A proline in a loop of the PqqA binding protein from Pseudomonadota sits at the center of the site studied here, surrounded by side chains from a 63-residue minibinder with three helices. All structures and binding effects described below come from computation, and none was measured in a laboratory.

Target sequence: MSPEALQAVAPQTIPKIAPMFRLQWEDAQDAHVLLYPEGMVKLGASAGEILKRCNGRLDVAGIIAELKAQYPGADLEADVYRFLEVAYAQGWLRSVG

Starting binder sequence: SIAFKLRRAKEYIEILEVGDAAGKLSPRAMKMFILLKRLVKEGKVKEAYRALEEYKQKNPIVV

This is the structural model for those sequences.
């Protein structure tokens, strides 16, 4: 149990991509990108899959449940929390409510 | 296609509008905002898309 990491992002946290950012699939990049006023960030596959679900309607527990259903057997909880902490620190996400 | 390119340009204009409303556009982003709006208004969709793609190739954030 990693209480300090979980206190920054909790299972009931509802993340939403912040207003100046847009998630988009880019054929030219063969990847999801995160668009913002100064350009774009190319995302790895796992980052893209997590951000697709940061829609302001799923909490983190729900995001993890959807990812486990799509990728059975993956041990992904710690990776999701770690990514979300980075994403919040970069200003990509805000919390609803 | 022209429809695809127009959609991409309009989507990016929306992102720039949010940045402008927040007072957070750099001079570079402001120039792009003005250019994209002008080119789209003038129907110069291919030029708008080309300018946008060149602009996006800058690497301002490292994940």
């Amino acid at each position: 149990m990693s209480p300090e990491a979980l206190q920054a992002v909790a299972p009931q946290t509802i993340p939403k991509i912040a207003p100046m950012f847009r998630l988009q699939w880019e054929d030219a990049q063969d990847a999801h990108v995160l668009l913002y006023p100064e350009g774009m960030v190319k995302l790895g596959a796992s980052a893209g899959e997590i951000l697709k679900r940061c829609n302001g309607r799923l909490d983190v527990a729900g995001i993890i449940a959807e990812l486990k259903a799509q990728y059975p057997g993956a041990d992904l909880e710690a990776d999701v929390y770690r990514f979300l902490e980075v994403a919040y620190a970069q200003g990509w996400l805000r919390s609803v409510g | 296609s022209i429809a695809f390119k127009l959609r991409r340009a309009k989507e990016y204009i929306e992102i720039l509008e949010v940045g402008d409303a927040a007072g957070k556009l750099s001079p570079r982003a402001m120039k792009m905002f003005i250019l994209l709006k002008r080119l789209v208004k003038e129907g110069k969709v291919k030029e708008a898309y080309r300018a946008l793609e060149e602009y996006k190739q800058k690497n301002p954030i490292v994940v």

That proline is the target's P37, flanked by Y36, E38 and G39. Nearby, the target offers P19 and M20 on another loop, and R22, Q24, E26 and L35 on strands. Each mutant is made from and compared with the template, the best binder so far, beginning with the starting sequence.

Does Y55->N strengthen the binder's hold on the target? No, predicted binding gets far weaker. In helix 3, the binder's Y55 hydrogen-bonds to the backbone of target P37 and rests against P37 and E38. Asparagine is probably too short to do both jobs, though the mutant has no reliable bound structure to confirm this.

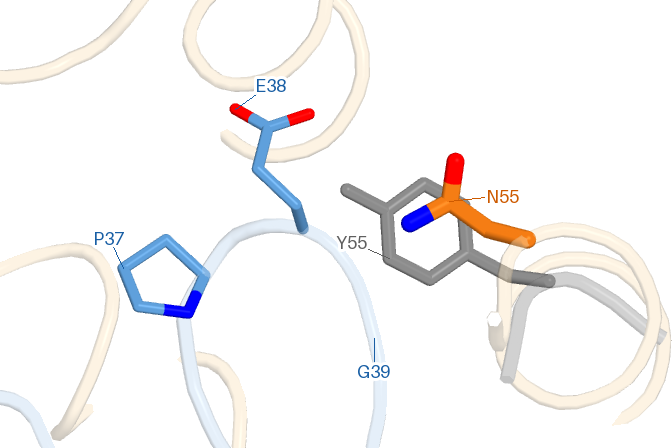
Y55->N beside target P37, E38 and G39, with the old side chain in gray, the new one in orange and target residues in blue. Dashes in these pictures mark polar contacts in a single prediction; the discussion ignores those that don't recur across predictions.

Would swapping the template for the V18->A, A22->E mutant improve our hit? Yes, an improvement is predicted. In helix 1, the smaller alanine keeps valine's contacts with target P19 and M20, while position 22, previously without a steady partner, forms a salt bridge with target R94. Binder Y12 and A29 also gain contact with target P37, and I15 with M20. Closer seating or the new charge pair could be responsible. Both changes enter the template.

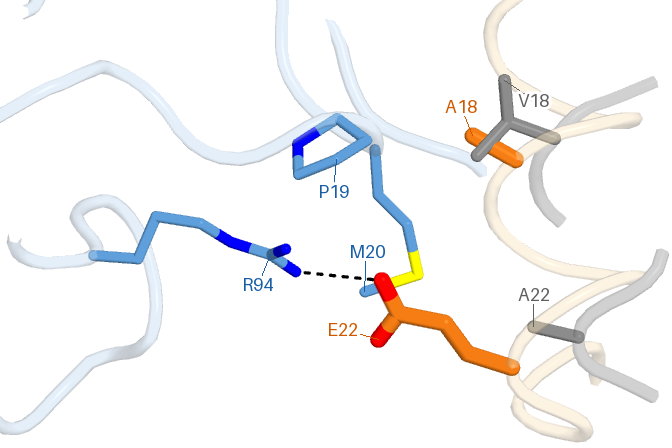
V18->A and A22->E with target P19, M20 and R94.

Does the binder bind better with E22->L? No, it is expected to bind worse. Leucine lies against target M20 but gives up the salt bridge with target R94. The added nonpolar contact apparently does not repay the loss of a charged side chain here.

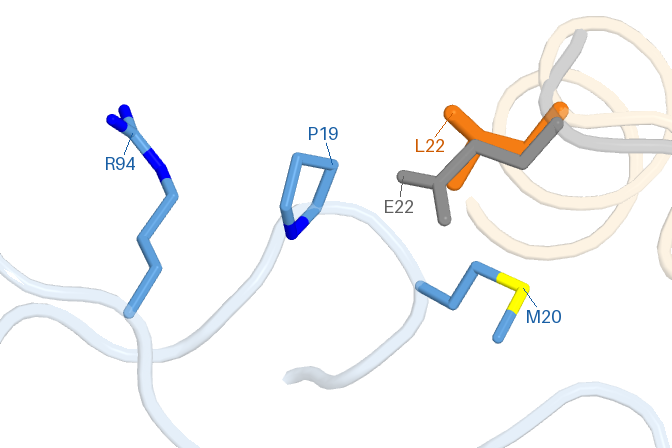
E22->L with target P19, M20 and R94.

Do I15->E and R28->D make this a better binder? No, a far worse one in the prediction, with no dependable placement on the target. The binder's I15 nestles among target M20, R22, L35, Y36 and P37, and its R28, in helix 2, forms a salt bridge and a backbone hydrogen bond with target E38. Burying a charge at 15 and facing E38 with another acid could each do harm.

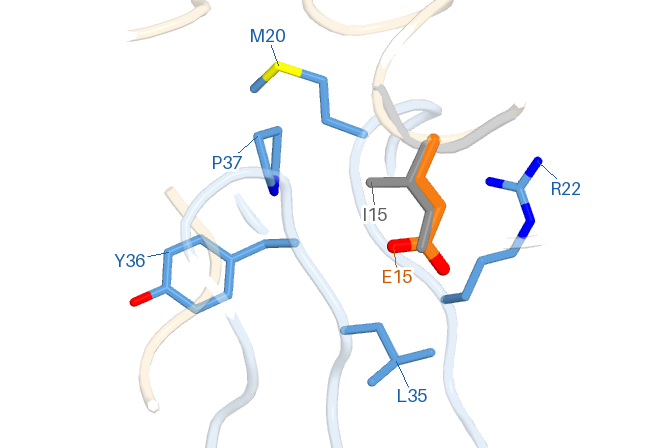
I15->E laid onto the template's pose, among target M20, R22, L35, Y36 and P37.

Do L16->T and R28->Y leave affinity intact? Yes, computed affinity is about the same, and the template stays. Threonine in helix 1 still touches target P37, but tyrosine loses arginine's bonds to target E38. Other contacts shift both ways: binder Y12 loses backbone hydrogen bonds to the target, while R8 and S26 gain hydrogen bonds. The salt bridge at 28 seems dispensable, at least in this pairing.

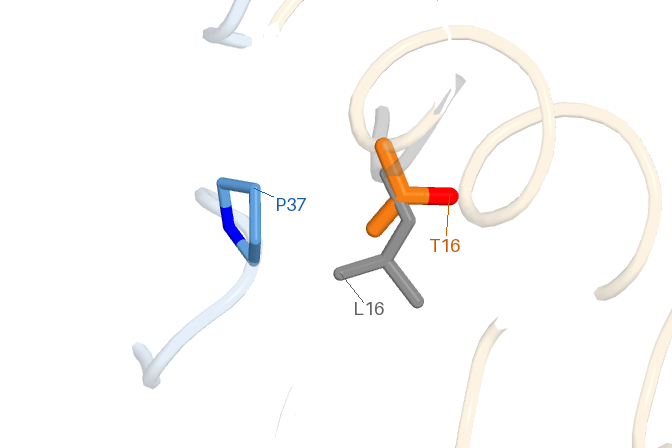
L16->T beside target P37.

Do Y55->M and V63->L strengthen binding? No, modelled binding gets much weaker. Methionine touches target E38 and G39 but loses tyrosine's hydrogen bond and packing with P37. At the binder's tail, V63 meets target F83 and W92 and shares a backbone hydrogen bond with G44, whereas leucine finds no lasting partner. Either loss could explain the drop.

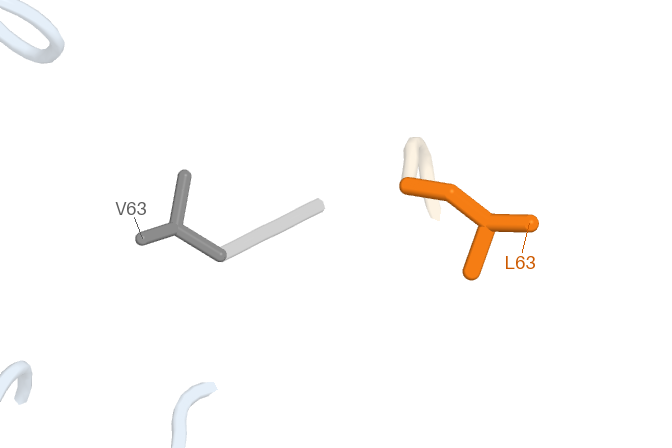
V63->L with the old binder laid onto the new pose and no target residue near enough to draw.

Would the V62->R mutant improve our hit? No, it is predicted to be a lateral move. This tail residue only grazes the target, at V41 and K42 before and at V41 and Q90 after. Binder N59 gains contact with target E38, perhaps offsetting the lost bonds from binder E22 and V63 to target R94 and G44.

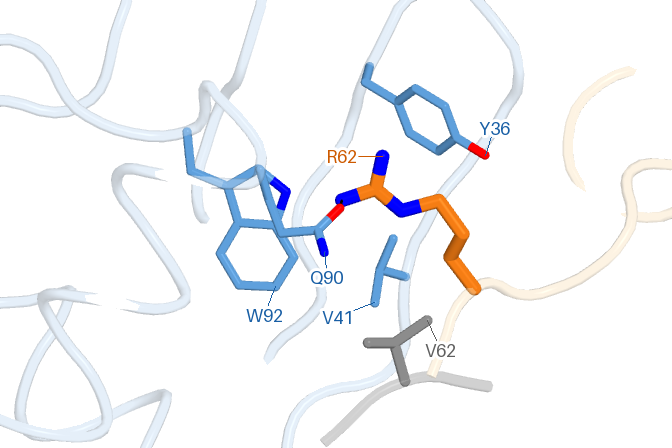
V62->R near target Y36, V41, Q90 and W92, with the old binder laid onto the new pose.

Does the binder bind better with S26->R? No, about the same by computation. In the loop after helix 1, serine hydrogen-bonds to target E38. Arginine leans against that glutamate without forming a salt bridge, a reminder that neighboring opposite charges do not always pair.

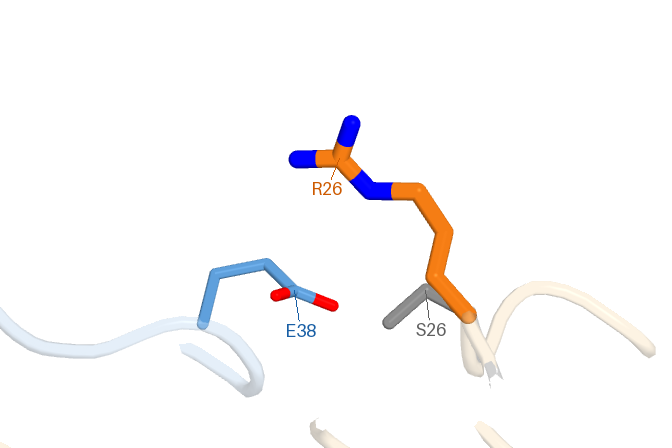
S26->R beside target E38.

Do L25->I and N59->L make this a better binder? No, it is predicted to be little different. Both positions lie in binder loops. Isoleucine preserves the contact with target P37, and L59 settles against target E38 and G39, where asparagine only skimmed the surface. Hydrogen bonds from binder E11 to target Q24 and from Y12 to G39 disappear, so gains and losses may cancel.

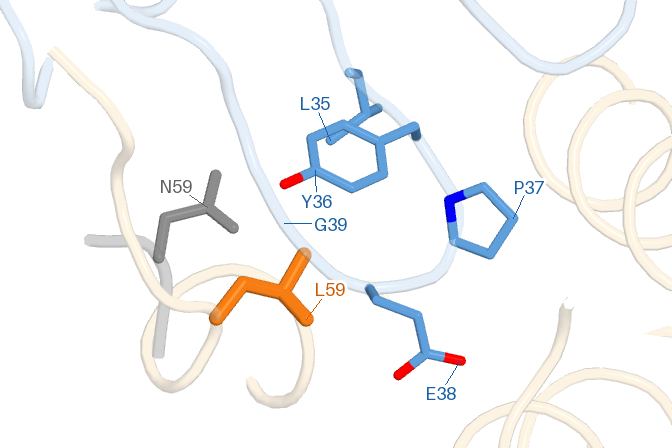
N59->L near target L35 through G39, with the old binder laid onto the new pose.

Does E11->Y leave affinity intact? No, predicted affinity drops. In helix 1, glutamate hydrogen-bonds to target Q24, while tyrosine instead lies against target R22 and L35. Binder R8 loses its own bond to Q24 too, which suggests that these polar links are worth more than the ring's packing.

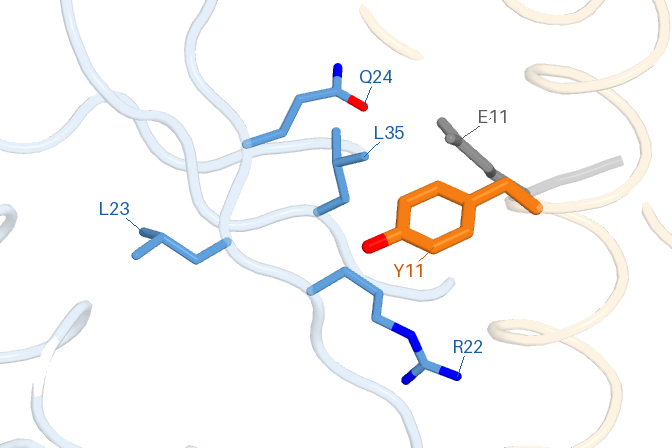
E11->Y with target R22, L23, Q24 and L35.

Does G19->L strengthen binding? No, binding is expected to get far weaker, and no trustworthy complex emerges. The binder's G19, in helix 1, just brushes target M20. A glycine with so little contact can still matter: it probably lets the helix approach closely, leaving no room for leucine.

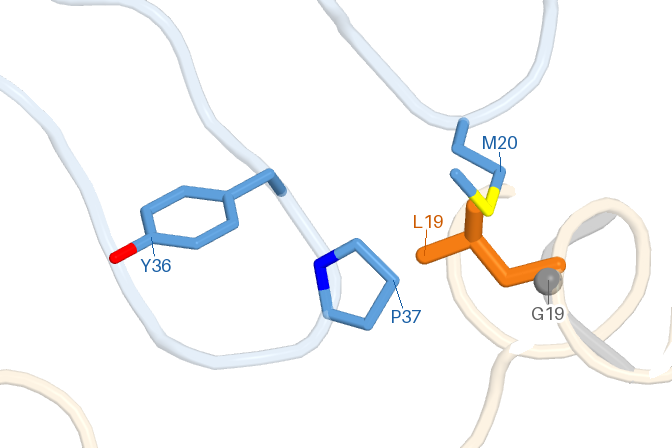
G19->L laid onto the template's pose, near target M20, Y36 and P37.

Would trading the template for the I15->F mutant improve our hit? No, the prediction is a large setback, with no clear binding arrangement. Phenylalanine is nonpolar like isoleucine, but its rigid ring likely does not fit among target M20, R22, L35, Y36 and P37. Shape appears to count here as well as greasiness.

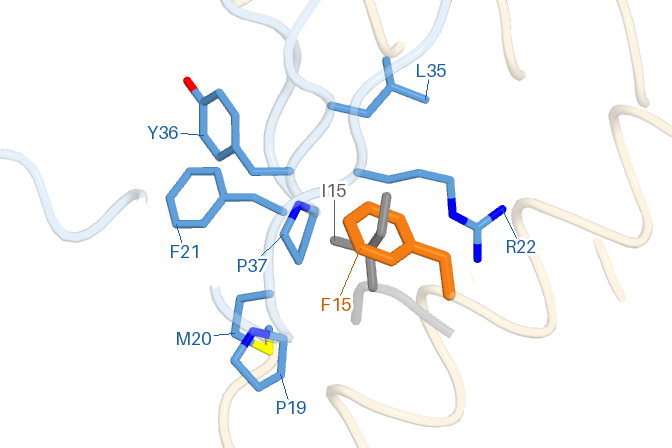
I15->F among target P19 through R22 and L35 through P37.

Does the binder bind better with M30->R? Yes, it is computed to bind better. Neither side chain at this helix 2 position makes steady contact with the target. Elsewhere, binder K56 gains a salt bridge with target E26 and binder Y12 loses its packing against target P37. That bridge also appears in mutants that bring no gain, so the contacts do not explain the result. R30 joins the template.

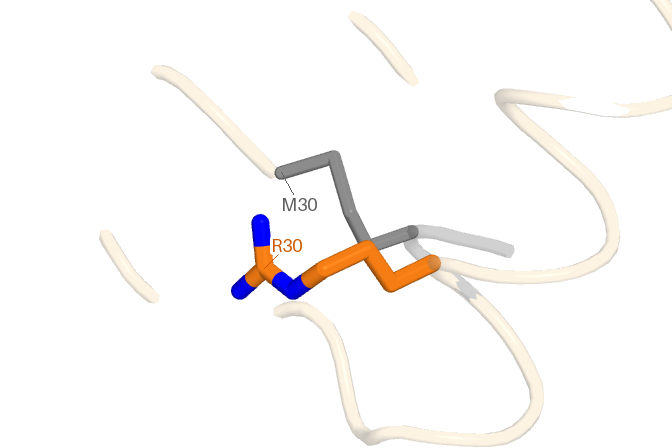
M30->R, with no target residue near enough to draw.

Does Y55->H make this a better binder? Yes, the prediction says it does. Histidine keeps the hydrogen bond to the backbone of target P37 and the contact with E38. It no longer packs against P37, but binder Y12 now packs against both Y36 and P37 of the target. A compact ring that still donates a hydrogen bond may let the loop seat better. H55 is carried forward.

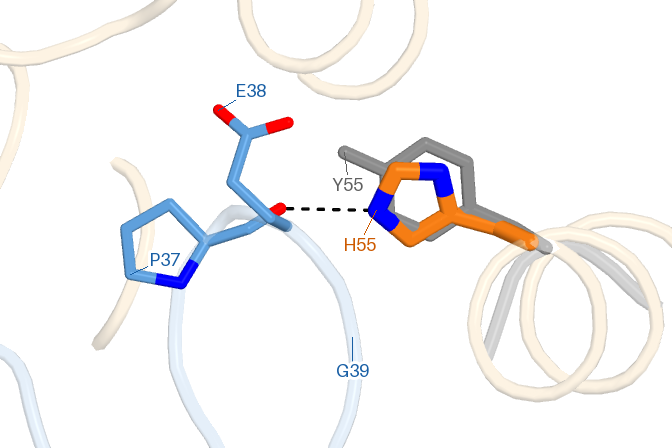
Y55->H beside target P37, E38 and G39.

Do E22->P and S26->G leave affinity intact? No, modelled affinity falls sharply. In the current template, E22 only brushes target M20, and proline makes no steady contact. Glycine keeps the binder's backbone hydrogen bond to target E38 but loses the one from serine's side chain. Proline may also distort helix 1, and glycine may loosen the loop, though their effects cannot be separated.

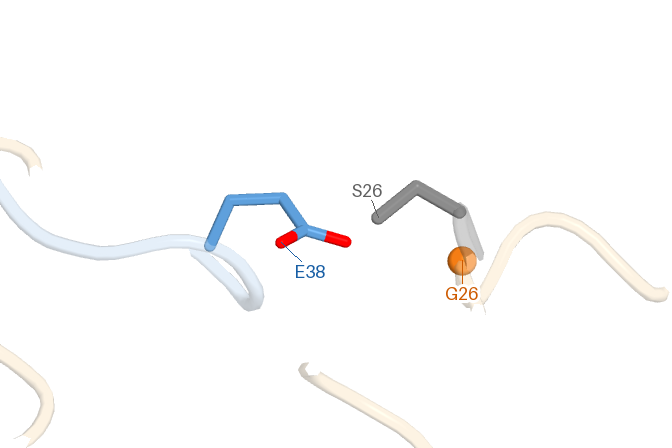
S26->G beside target E38.

Do E11->Y and A29->V strengthen binding? No, predicted binding gets far weaker. E11 now touches target R22 and Q24 only lightly, and tyrosine again lies against R22 and L35. In helix 2, valine extends alanine's contact with target P37 to E38, while binder R28 loses its hydrogen bond to that glutamate's backbone. E11->Y is unfavorable alone in an earlier template, and crowding by valine may add to the cost.

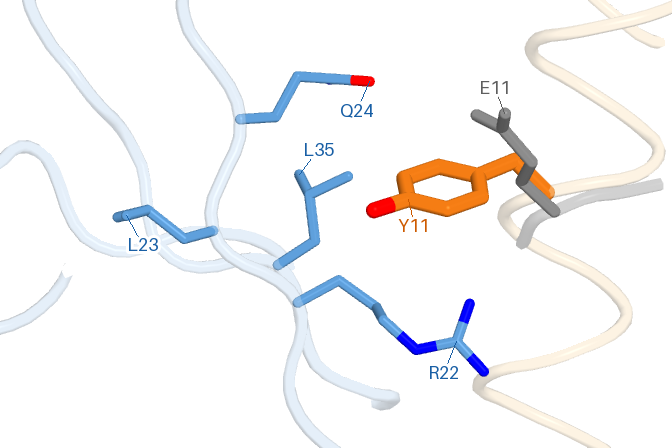
E11->Y near target R22, L23, Q24 and L35.

Would the A18->L, K24->Y mutant improve our hit? No, a setback is predicted. Alanine touches both P19 and M20 of the target, whereas leucine reaches only P19. In the binder's loop, tyrosine rests on target M20 as lysine does. Despite new contacts elsewhere, the extra bulk from one or both changes may fit poorly around M20.

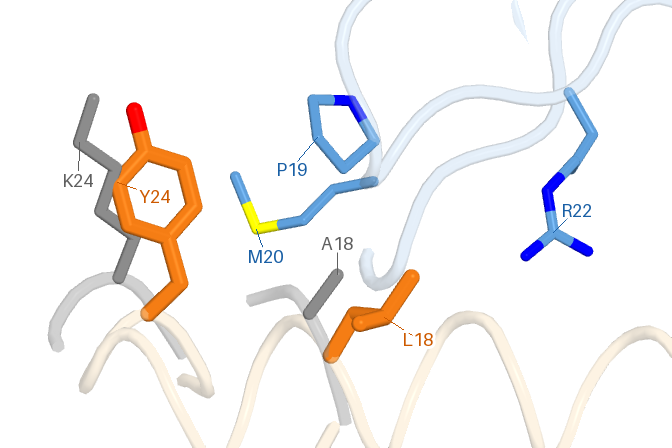
A18->L and K24->Y with target P19, M20 and R22.

Does the binder bind better with E14->Y and H55->S? No, it is expected to bind far worse, and its position on the target becomes uncertain. Tyrosine cannot reproduce the salt bridge from E14 in helix 1 to target R22, and serine is probably too short to reach the backbone of target P37. Either change, or both, could be at fault.

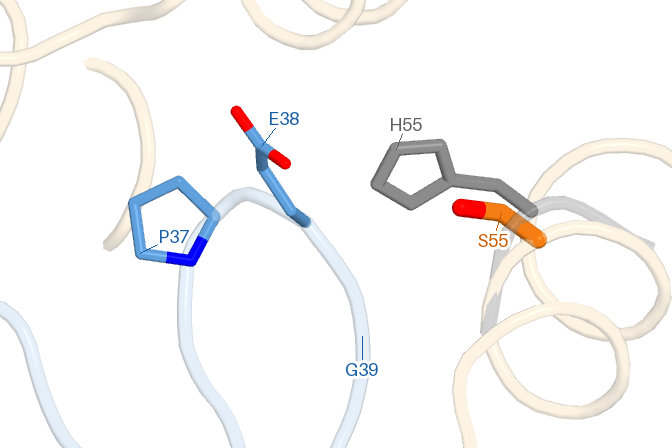
H55->S beside target P37, E38 and G39.

Does H55->W make this a better binder? No, a far worse one by computation. Tryptophan retains both the hydrogen bond to the backbone of target P37 and the contact with E38, so those alone are not enough. Binder R28 loses its bond to the E38 backbone as binder N59 gains one, hinting that the larger ring disturbs the fit around the loop.

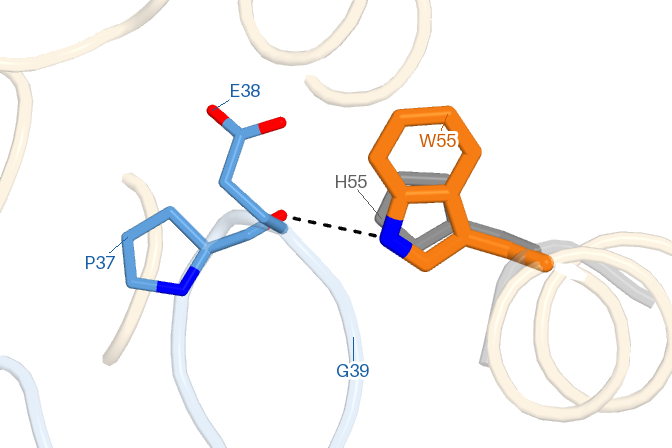
H55->W beside target P37, E38 and G39.

The best design overall carries V18->A, A22->E, M30->R and Y55->H. It is predicted to be a far better binder than the starting design, and its interface is modelled with confidence.

Final binder sequence: SIAFKLRRAKEYIEILEAGDAEGKLSPRARKMFILLKRLVKEGKVKEAYRALEEHKQKNPIVV

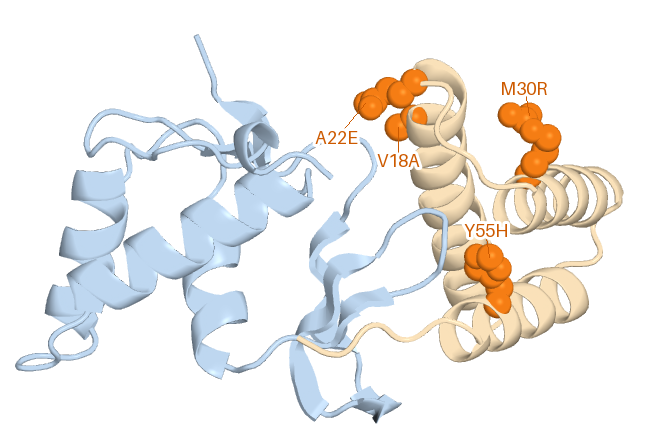
The final complex, with the target in pale blue, the binder in pale orange and the side chains that differ from the start as orange spheres.

The predictions favor a binder that closely surrounds the target's P37 loop and hydrogen-bonds to its backbone. Binder Y12, I15, L16, L25 and A29 enclose the proline, while Y12, R28 and H55 bond to the loop's backbone and S26 to target E38. Position 15 does best with the branched, nonpolar isoleucine. Position 55 appears to need a modest ring that donates a hydrogen bond, with histidine ahead of tyrosine and both well ahead of asparagine or tryptophan.

Around this core, the favored binder keeps small residues, A18 and G19, facing target M20. It offers polar partners to the target's strands: E14 for R22, R8 for Q24 and K56 for E26. At its tail, V63 rests against target V41 and W92. Glutamate at binder positions 11 and 22 and arginine at 30 are also preferred, although none makes firm contact in the final complex. Binder positions 16, 25, 26, 28, 59 and 62 accept some substitutions without predicted gain. The predictions argue against extra bulk at 11, 15, 19 or 55, and against trading polar partners for nonpolar contact at 11 or 22. Less certainly, since the evidence comes from paired changes, they also discourage a buried charge at 15, larger residues at 18 or 29, and proline or glycine where helix 1 turns into the loop.